The target is a DUF4304 domain-containing protein from Pseudomonadota, and the sequence used here may be a single domain of it.

Target sequence: MSREGDLMRKALRRHLLPALAHLGFVGKSSKFQRLLPDWQDLLAIQYFRYGGSFILEFGRRERGPLSTSWGPVVPEEKLDVVYISPGERGRLQETEAEARDLFAGFSFEGFGEDFSKYEALAMRVATLLPQVDAWLSQRVKGPNIHAL

The binder is a helical minibinder of 70 residues.

Starting design: QEDEDEEDEEERKKELIKLLKLFLKAKKKGKIPESDAAWFVGFVETLFILFSPEEAEEILKNLLAEVSAD

Folding the sequences together gives this model.
Amino acid sequence: MSREGDLMRKALRRHLLPALAHLGFVGKSSKFQRLLPDWQDLLAIQYFRYGGSFILEFGRRERGPLSTSWGPVVPEEKLDVVYISPGERGRLQETEAEARDLFAGFSFEGFGEDFSKYEALAMRVATLLPQVDAWLSQRVKGPNIHAL
Amino acid sequence: QEDEDEEDEEERKKELIKLLKLFLKAKKKGKIPESDAAWFVGFVETLFILFSPEEAEEILKNLLAEVSAD
């Protein structure tokens, strides 16, 4: 893990994770769930290995264990967004106009040692979380939401 | 805290590789209905997010070889 990646994770822990918790998401650092009466929301923070950027990926499914044609039954508490079919997922990322790479990730490439730049990005991403909530609950596609 | 971040992220990577392996085995056995075919694309896309291109290609190559020997 690079120095910039460490600083970005630190800033996200400081500013994004509390905002996720406020929305009811529970998790350690990279994968989260929110349990509602009829729904389970799954969310992951995914860093691109060599890109110096990250996205959020999320989806909503019905409560209960997952049964698939290709794997064992997975208890609800062990599920991750990778267990949601790709067509049922959304992503939070840069708008098409703001994208700087193929995947439109939130880029921290070149921020160097100035921690305030990582904090500014983390706080900006936290302000975008209402778009995640709207997509999960109503399938409303805000400007930072990408879905099939 | 950095150790917890790495542990959490490594757990996701290991789980993804396990899922991809299970899917490939099921596909070889003809157990994948058309409605589930898109899962492969999703697993591979996530593989190329979480790993470098060189690592992702090597993992996929090794999984395909392993499943073929099965």
């Amino acid at each position: 893990m690079s120095r910039e990646g460490d600083l970005m994770r630190k800033a996200l822990r400081r500013h994004l994770l509390p905002a996720l918790a406020h929305l009811g998401f529970v998790g350690k650092s990279s994968k989260f769930q929110r349990l509602l009466p009829d729904w389970q929301d799954l969310l992951a923070i995914q860093y691109f290995r060599y890109g110096g950027s990250f996205i959020l990926e999320f989806g909503r499914r019905e409560r209960g264990p997952l049964s698939t044609s290709w794997g064992p039954v997975v208890p609800e508490e062990k599920l991750d967004v990778v267990y949601i079919s790709p067509g049922e997922r959304g992503r939070l990322q840069e708008t098409e106009a703001e994208a700087r790479d193929l995947f439109a990730g939130f880029s921290f490439e070149g921020f160097g040692e100035d921690f305030s730049k990582y904090e500014a990005l983390a706080m900006r991403v936290a302000t975008l979380l209402p778009q995640v909530d709207a997509w999960l609950s109503q399938r409303v596609k805000g400007p930072n939401i990408h879905a099939l | 805290q950095e150790d917890e971040d790495e542990e959490d992220e490594e757990e996701r990577k290991k789980e993804l590789i396990k899922l991809l392996k299970l899917f490939l085995k099921a596909k070889k056995k003809g157990k994948i209905p058309e409605s589930d075919a898109a899962w492969f694309v999703g697993f591979v896309e996530t593989l190329f997010i979480l790993f470098s291109p060189e690592e992702a290609e090597e993992i996929l190559k090794n999984l395909l070889a392993e499943v073929s020997a099965d």

The site on the target includes helical residues R9, R13, V82 and Y83, strand residues K31, Q46, Y47 and R91, and loop residues such as S29, S30, R49, S69, W70, D80 and P86. Every structure and outcome here is computed, and none comes from a binding measurement. Each variant is made from the best design so far and compared with it, and all substitutions are in the binder.

In the presence of D5E and E15L, predicted binding to the target appears diminished. Both lie in the first helix. Position 5 keeps its salt bridge to target R13 and adds one to R9, but loses its hydrogen bond to S29. Leucine 15 lies against target V82 and Y83 and cannot hydrogen bond to Y83 as glutamate does. Binder D8 also loses hydrogen bonds to target S29 and S30, so the polar losses may outweigh the gains.

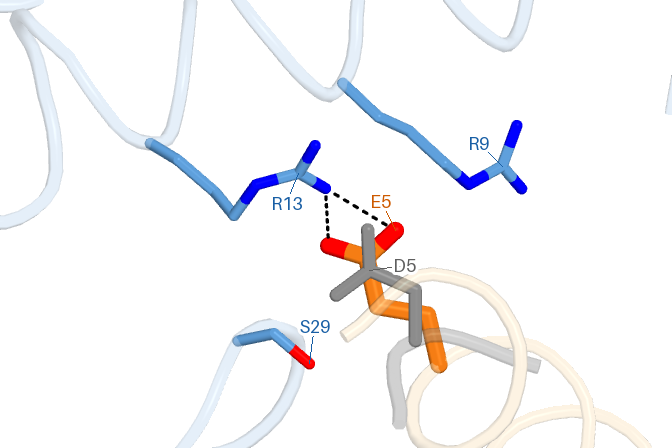
D5E with target R9, R13 and S29; in the close-ups the old side chain is gray, the new one orange and target residues blue. Throughout, dashed lines are the polar contacts of just the one model drawn; only those that persist from model to model count as bonds in the text.

The variant with P33F and F43Y shows reduced binding in the prediction. In the loop after the first helix, P33 rests against target S69, whereas phenylalanine finds no lasting partner. In the second helix, tyrosine 43 trades packing against target W70 for a hydrogen bond to it and contact with V82. Binder D8 again loses hydrogen bonds. The cost cannot be assigned to either substitution.

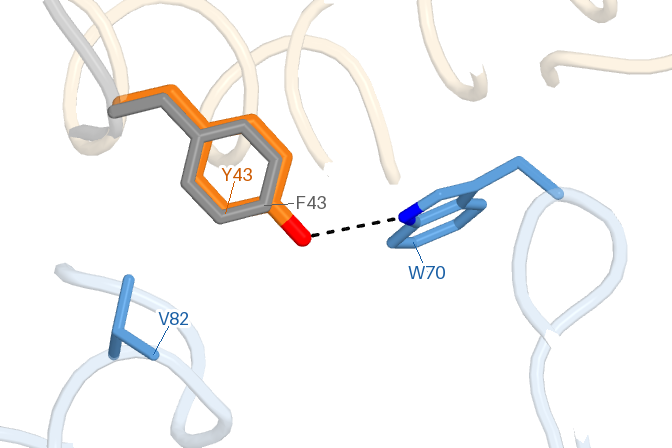
F43Y with target W70 and V82.

All told, the variant with G42S and F43W is predicted to bind more strongly. In the second helix, G42 only grazes target P86, while serine sits against it and hydrogen bonds to R89. Tryptophan 43 retains the contact with target W70 and adds a hydrogen bond to the V82 backbone, which a phenylalanine ring cannot donate. Either addition could account for the gain, and both substitutions are carried forward.

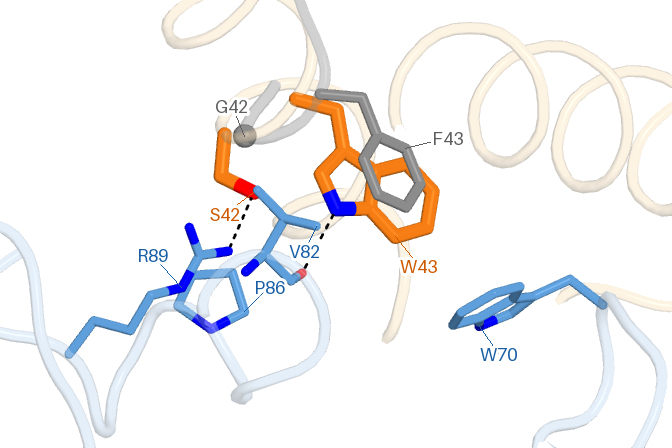
F43W and G42S with target W70, V82, P86 and R89.

With E9Q, modelled binding appears greatly diminished. Binder E9, in the first helix, forms a salt bridge with target R9 and lies against Y47. Glutamine keeps only a hydrogen bond to the arginine. Since the two side chains are nearly the same size, the negative charge is probably what matters.

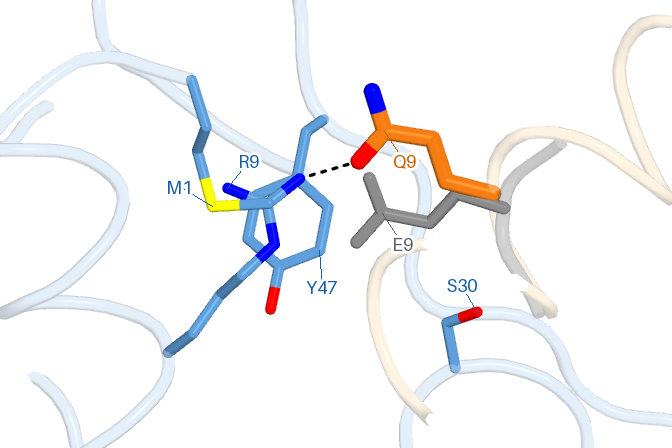
E9Q with target M1, R9, S30 and Y47.

The I49W variant shows reduced predicted binding. Late in the second helix, I49 touches target F48 and F103 and makes a backbone hydrogen bond with R49. Tryptophan keeps these and also reaches target Q46, I55 and R91, while binder R12 loses its packing against Q46. The larger ring may crowd its surroundings, so wider contact need not mean a better fit.

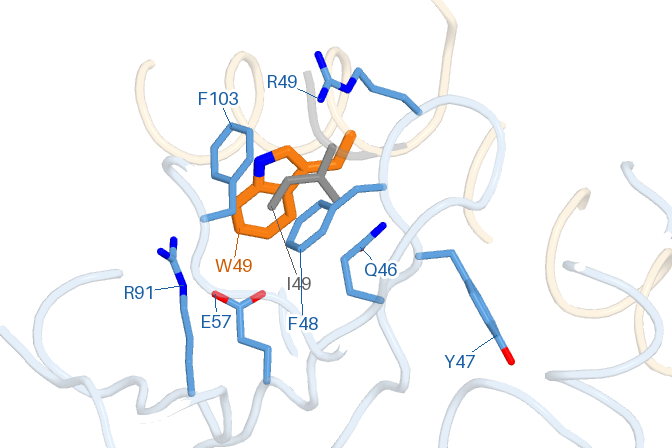
I49W with target Q46, F48, R49, R91 and F103.

Overall, the variant with E9L and E15N is expected to bind far more weakly. Leucine 9 gives up the salt bridge to target R9 and the contact with Y47, and merely brushes R49. The shorter asparagine 15 no longer engages target Y83. Binder D8 and R12 lose contacts too, suggesting that the first helix sits less securely without these glutamates.

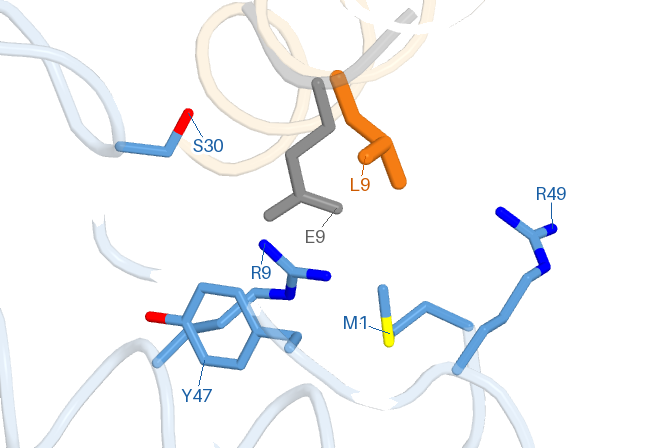
E9L with target R9, Y47 and R49.

In the presence of L22Q, computed binding appears enhanced. L22, in the first helix, only skims target W70, G71 and P72, whereas glutamine settles against W70. A flexible side chain with a polar tip may suit this edge of the interface better than a branched hydrophobic one. L22Q joins the best design so far.

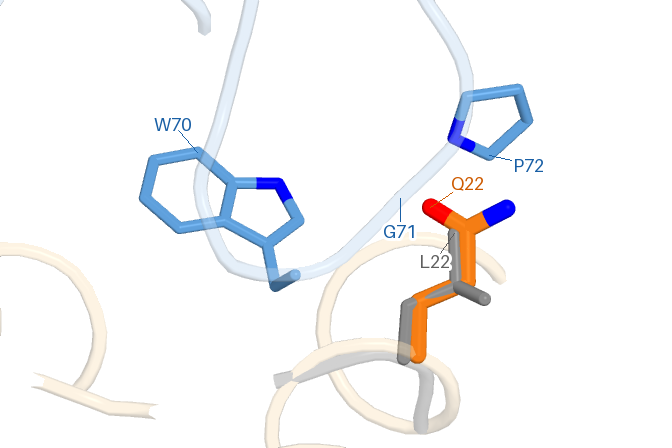
L22Q with target W70, G71 and P72.

The variant with E9Q and S52T shows reduced binding in the model. Glutamine 9 loses the salt bridge and is left only faintly in touch with target R9. In the loop after the second helix, threonine 52 makes firmer contact with target R49 than serine does. The drop is smaller than with E9Q alone, but the parent design also differs, so a benefit from S52T is uncertain.

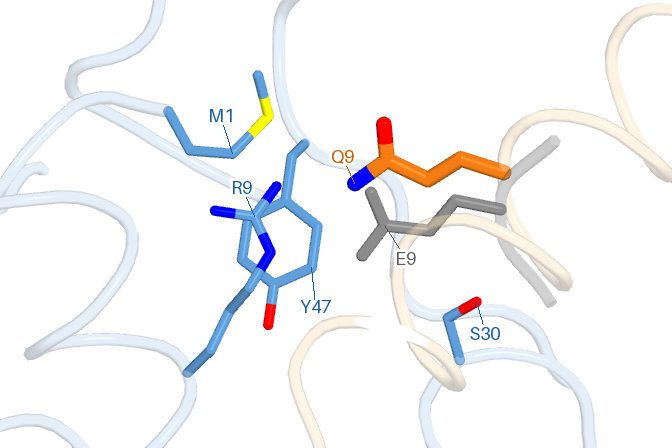
E9Q with target M1, R9, S30 and Y47.

All told, the E15L variant is predicted to bind more weakly. Leucine lies against target D80, V82 and Y83 but forfeits the hydrogen bond to Y83. Binder D8 also loses hydrogen bonds to the target backbone, and binder R12 its packing against Q46. With the substitution now isolated, it seems that extra hydrophobic contact does not replace the glutamate's bond to the tyrosine.

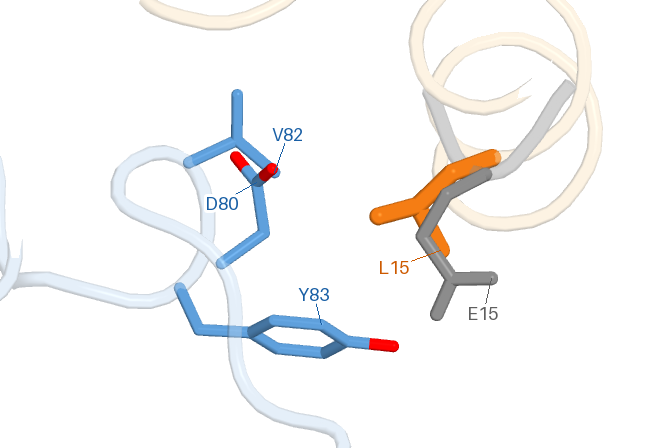
E15L with target D80, V82 and Y83.

With D5T and R12E, predicted binding appears diminished. Threonine 5 touches target R9 and S29 but lacks the aspartate's salt bridge to R13 and hydrogen bond to S29. Glutamate 12, also in the first helix, still touches target K31 and hydrogen bonds to Q46, but the salt bridge to D80 is gone. Either broken charge pair could explain the decline.

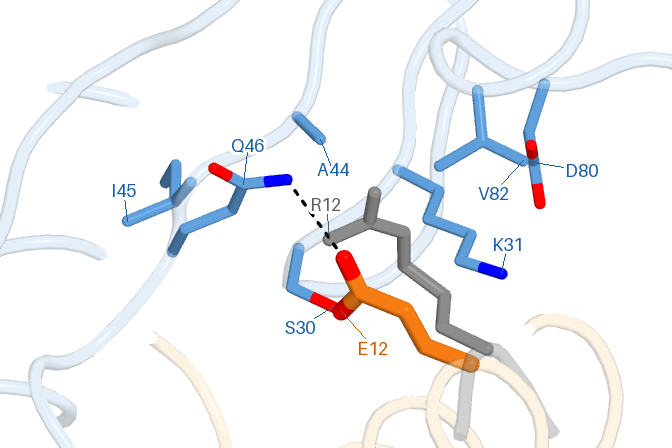
R12E with target K31, Q46 and D80.

The variant with E9R and P33R shows reduced computed binding. Arginine at binder position 9 cannot pair with target R9 and only grazes R49. Arginine 33 makes no stable contact where proline lightly touches target S69. Binder D8 and L50 also lose contacts. The lost salt bridge is a likely contributor, though the two substitutions are not separated.

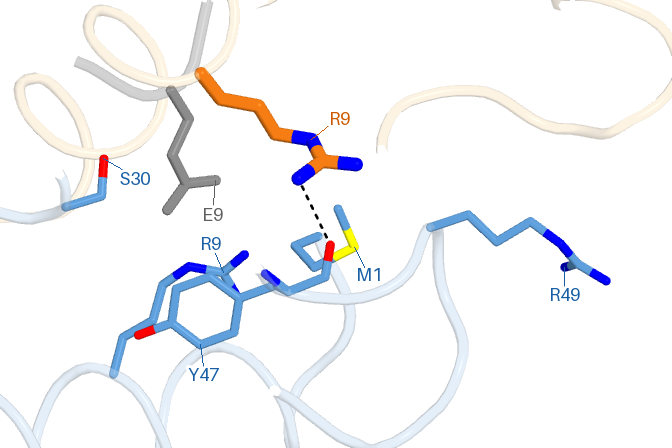
E9R with target R9, Y47 and R49.

On balance, the L16V variant is expected to bind about as well as the best design so far. L16, in the first helix, has only marginal contact with target V82, and the smaller valine has none that persists. Small gains and losses elsewhere may cancel. This position seems to contribute little directly, and leucine stays.

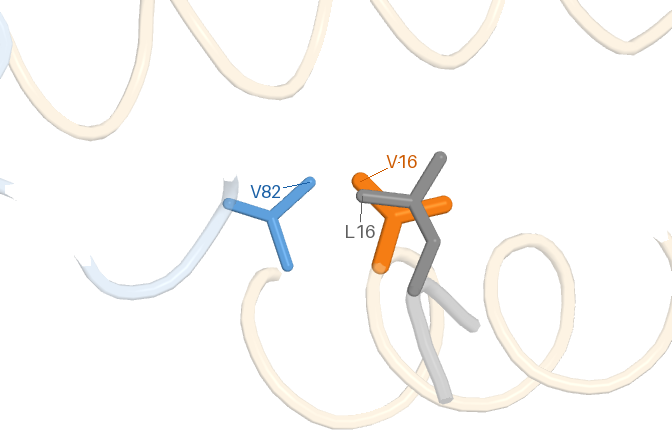
L16V with target V82.

In the presence of E9R and D36L, modelled binding appears greatly diminished. The new arginine sits close to target R9, replacing an attraction with a probable repulsion. Early in the second helix, leucine 36 touches target W70 but drops the aspartate's hydrogen bond to S69. Both polar losses may contribute.

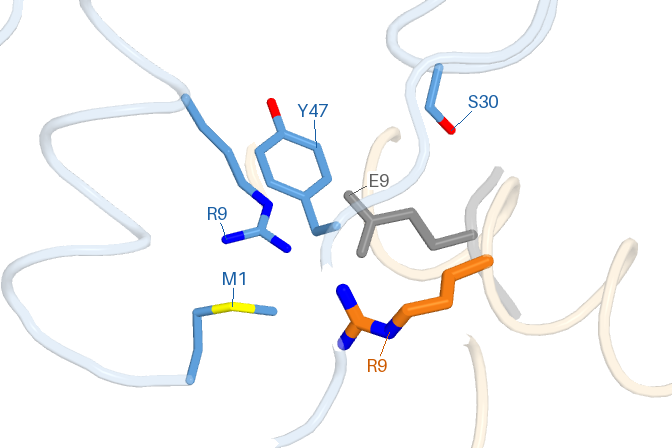
E9R with target M1, R9, S30 and Y47.

The variant with E2R and F51M shows reduced predicted binding. Near the binder's N-terminus, E2 only brushes target R13, while arginine forms a salt bridge with D6 and a hydrogen bond to the M1 backbone. At loop position 51, phenylalanine and methionine alike stay on the fringe of target R49. Binder D8 loses its bond to the target K31 backbone, but the contacts do not clearly explain the result.

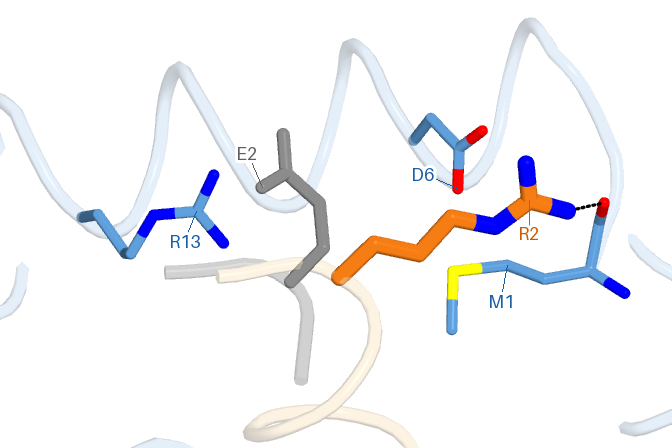
E2R with target M1, D6 and R13.

All told, the variant with E11L and E45N is predicted to bind about equally well. In the first helix, E11 has only slight contact with target K31, and leucine makes no lasting contact. In the second, asparagine 45 replaces a salt bridge to target R91 with a hydrogen bond. A neutral polar partner may be enough for this arginine. Neither substitution is kept.

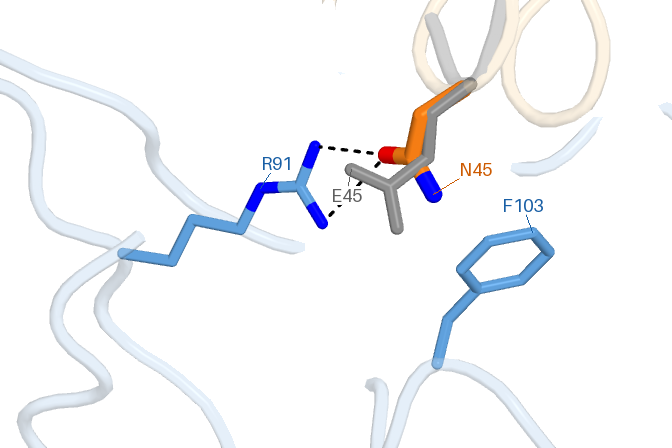
E45N with target R91 and F103.

With D3S and W39F, computed binding appears enhanced. Position 3, early in the first helix, stays clear of the target with either side chain. In the second helix, phenylalanine 39 touches the same target residues as tryptophan: W70, Y83, I84, S85 and P86. Binder P33 and A38 gain contact with target S69 and P86, while binder R12, E15 and L19 lose some packing. The smaller ring may let the helix seat better, but a contribution from D3S cannot be excluded. Both are carried forward.

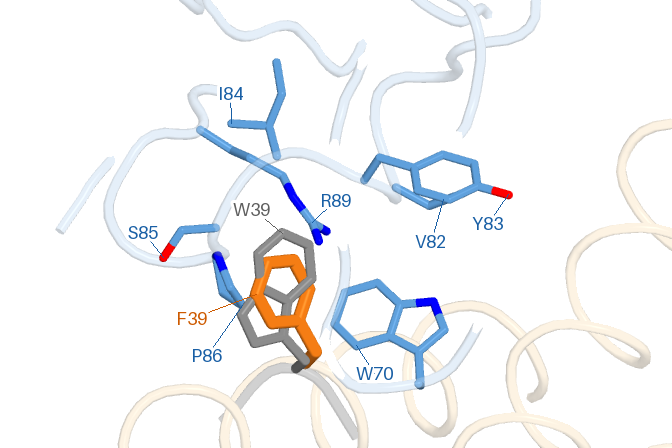
W39F with target W70, Y83, I84, S85 and P86.

The best design overall carries D3S, L22Q, W39F, G42S and F43W. It is predicted to bind far better than the starting design, and its interface is modelled with confidence.

Final design: QESEDEEDEEERKKELIKLLKQFLKAKKKGKIPESDAAFFVSWVETLFILFSPEEAEEILKNLLAEVSAD

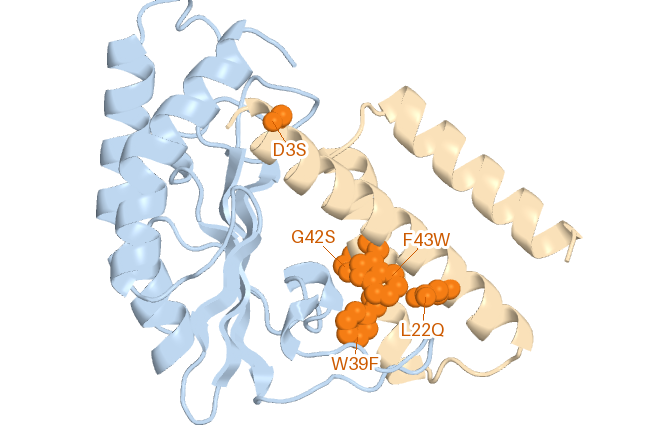
The whole final complex, with the target pale blue, the binder pale orange and side chains that differ from the start as orange spheres.

The predictions favor a binder that matches the target's charges along its first helix. The clearest preference is for glutamate at position 9, facing target R9, as every variant that replaces it fares worse. Glutamate 15 is preferred for its bond to target Y83. Less directly, the results support keeping binder D5 opposite target R13, binder R12 opposite Q46 and D80, and binder D36 opposite S69. Binder D8 is never substituted, but it anchors to target S29 through K31 in the model.

Around target W70 and the stretch from V82 to R89, the predictions favor glutamine at binder position 22 and, as parts of paired changes, phenylalanine at 39, serine at 42 and tryptophan at 43. Binder L19, F23 and A26 complete the nonpolar surface against W70. Positions 11, 16 and 45 appear tolerant of the substitutions tried. The changes to avoid are a neutral or positive residue at 9, leucine at 15, and the bulk of tryptophan in place of isoleucine at 49.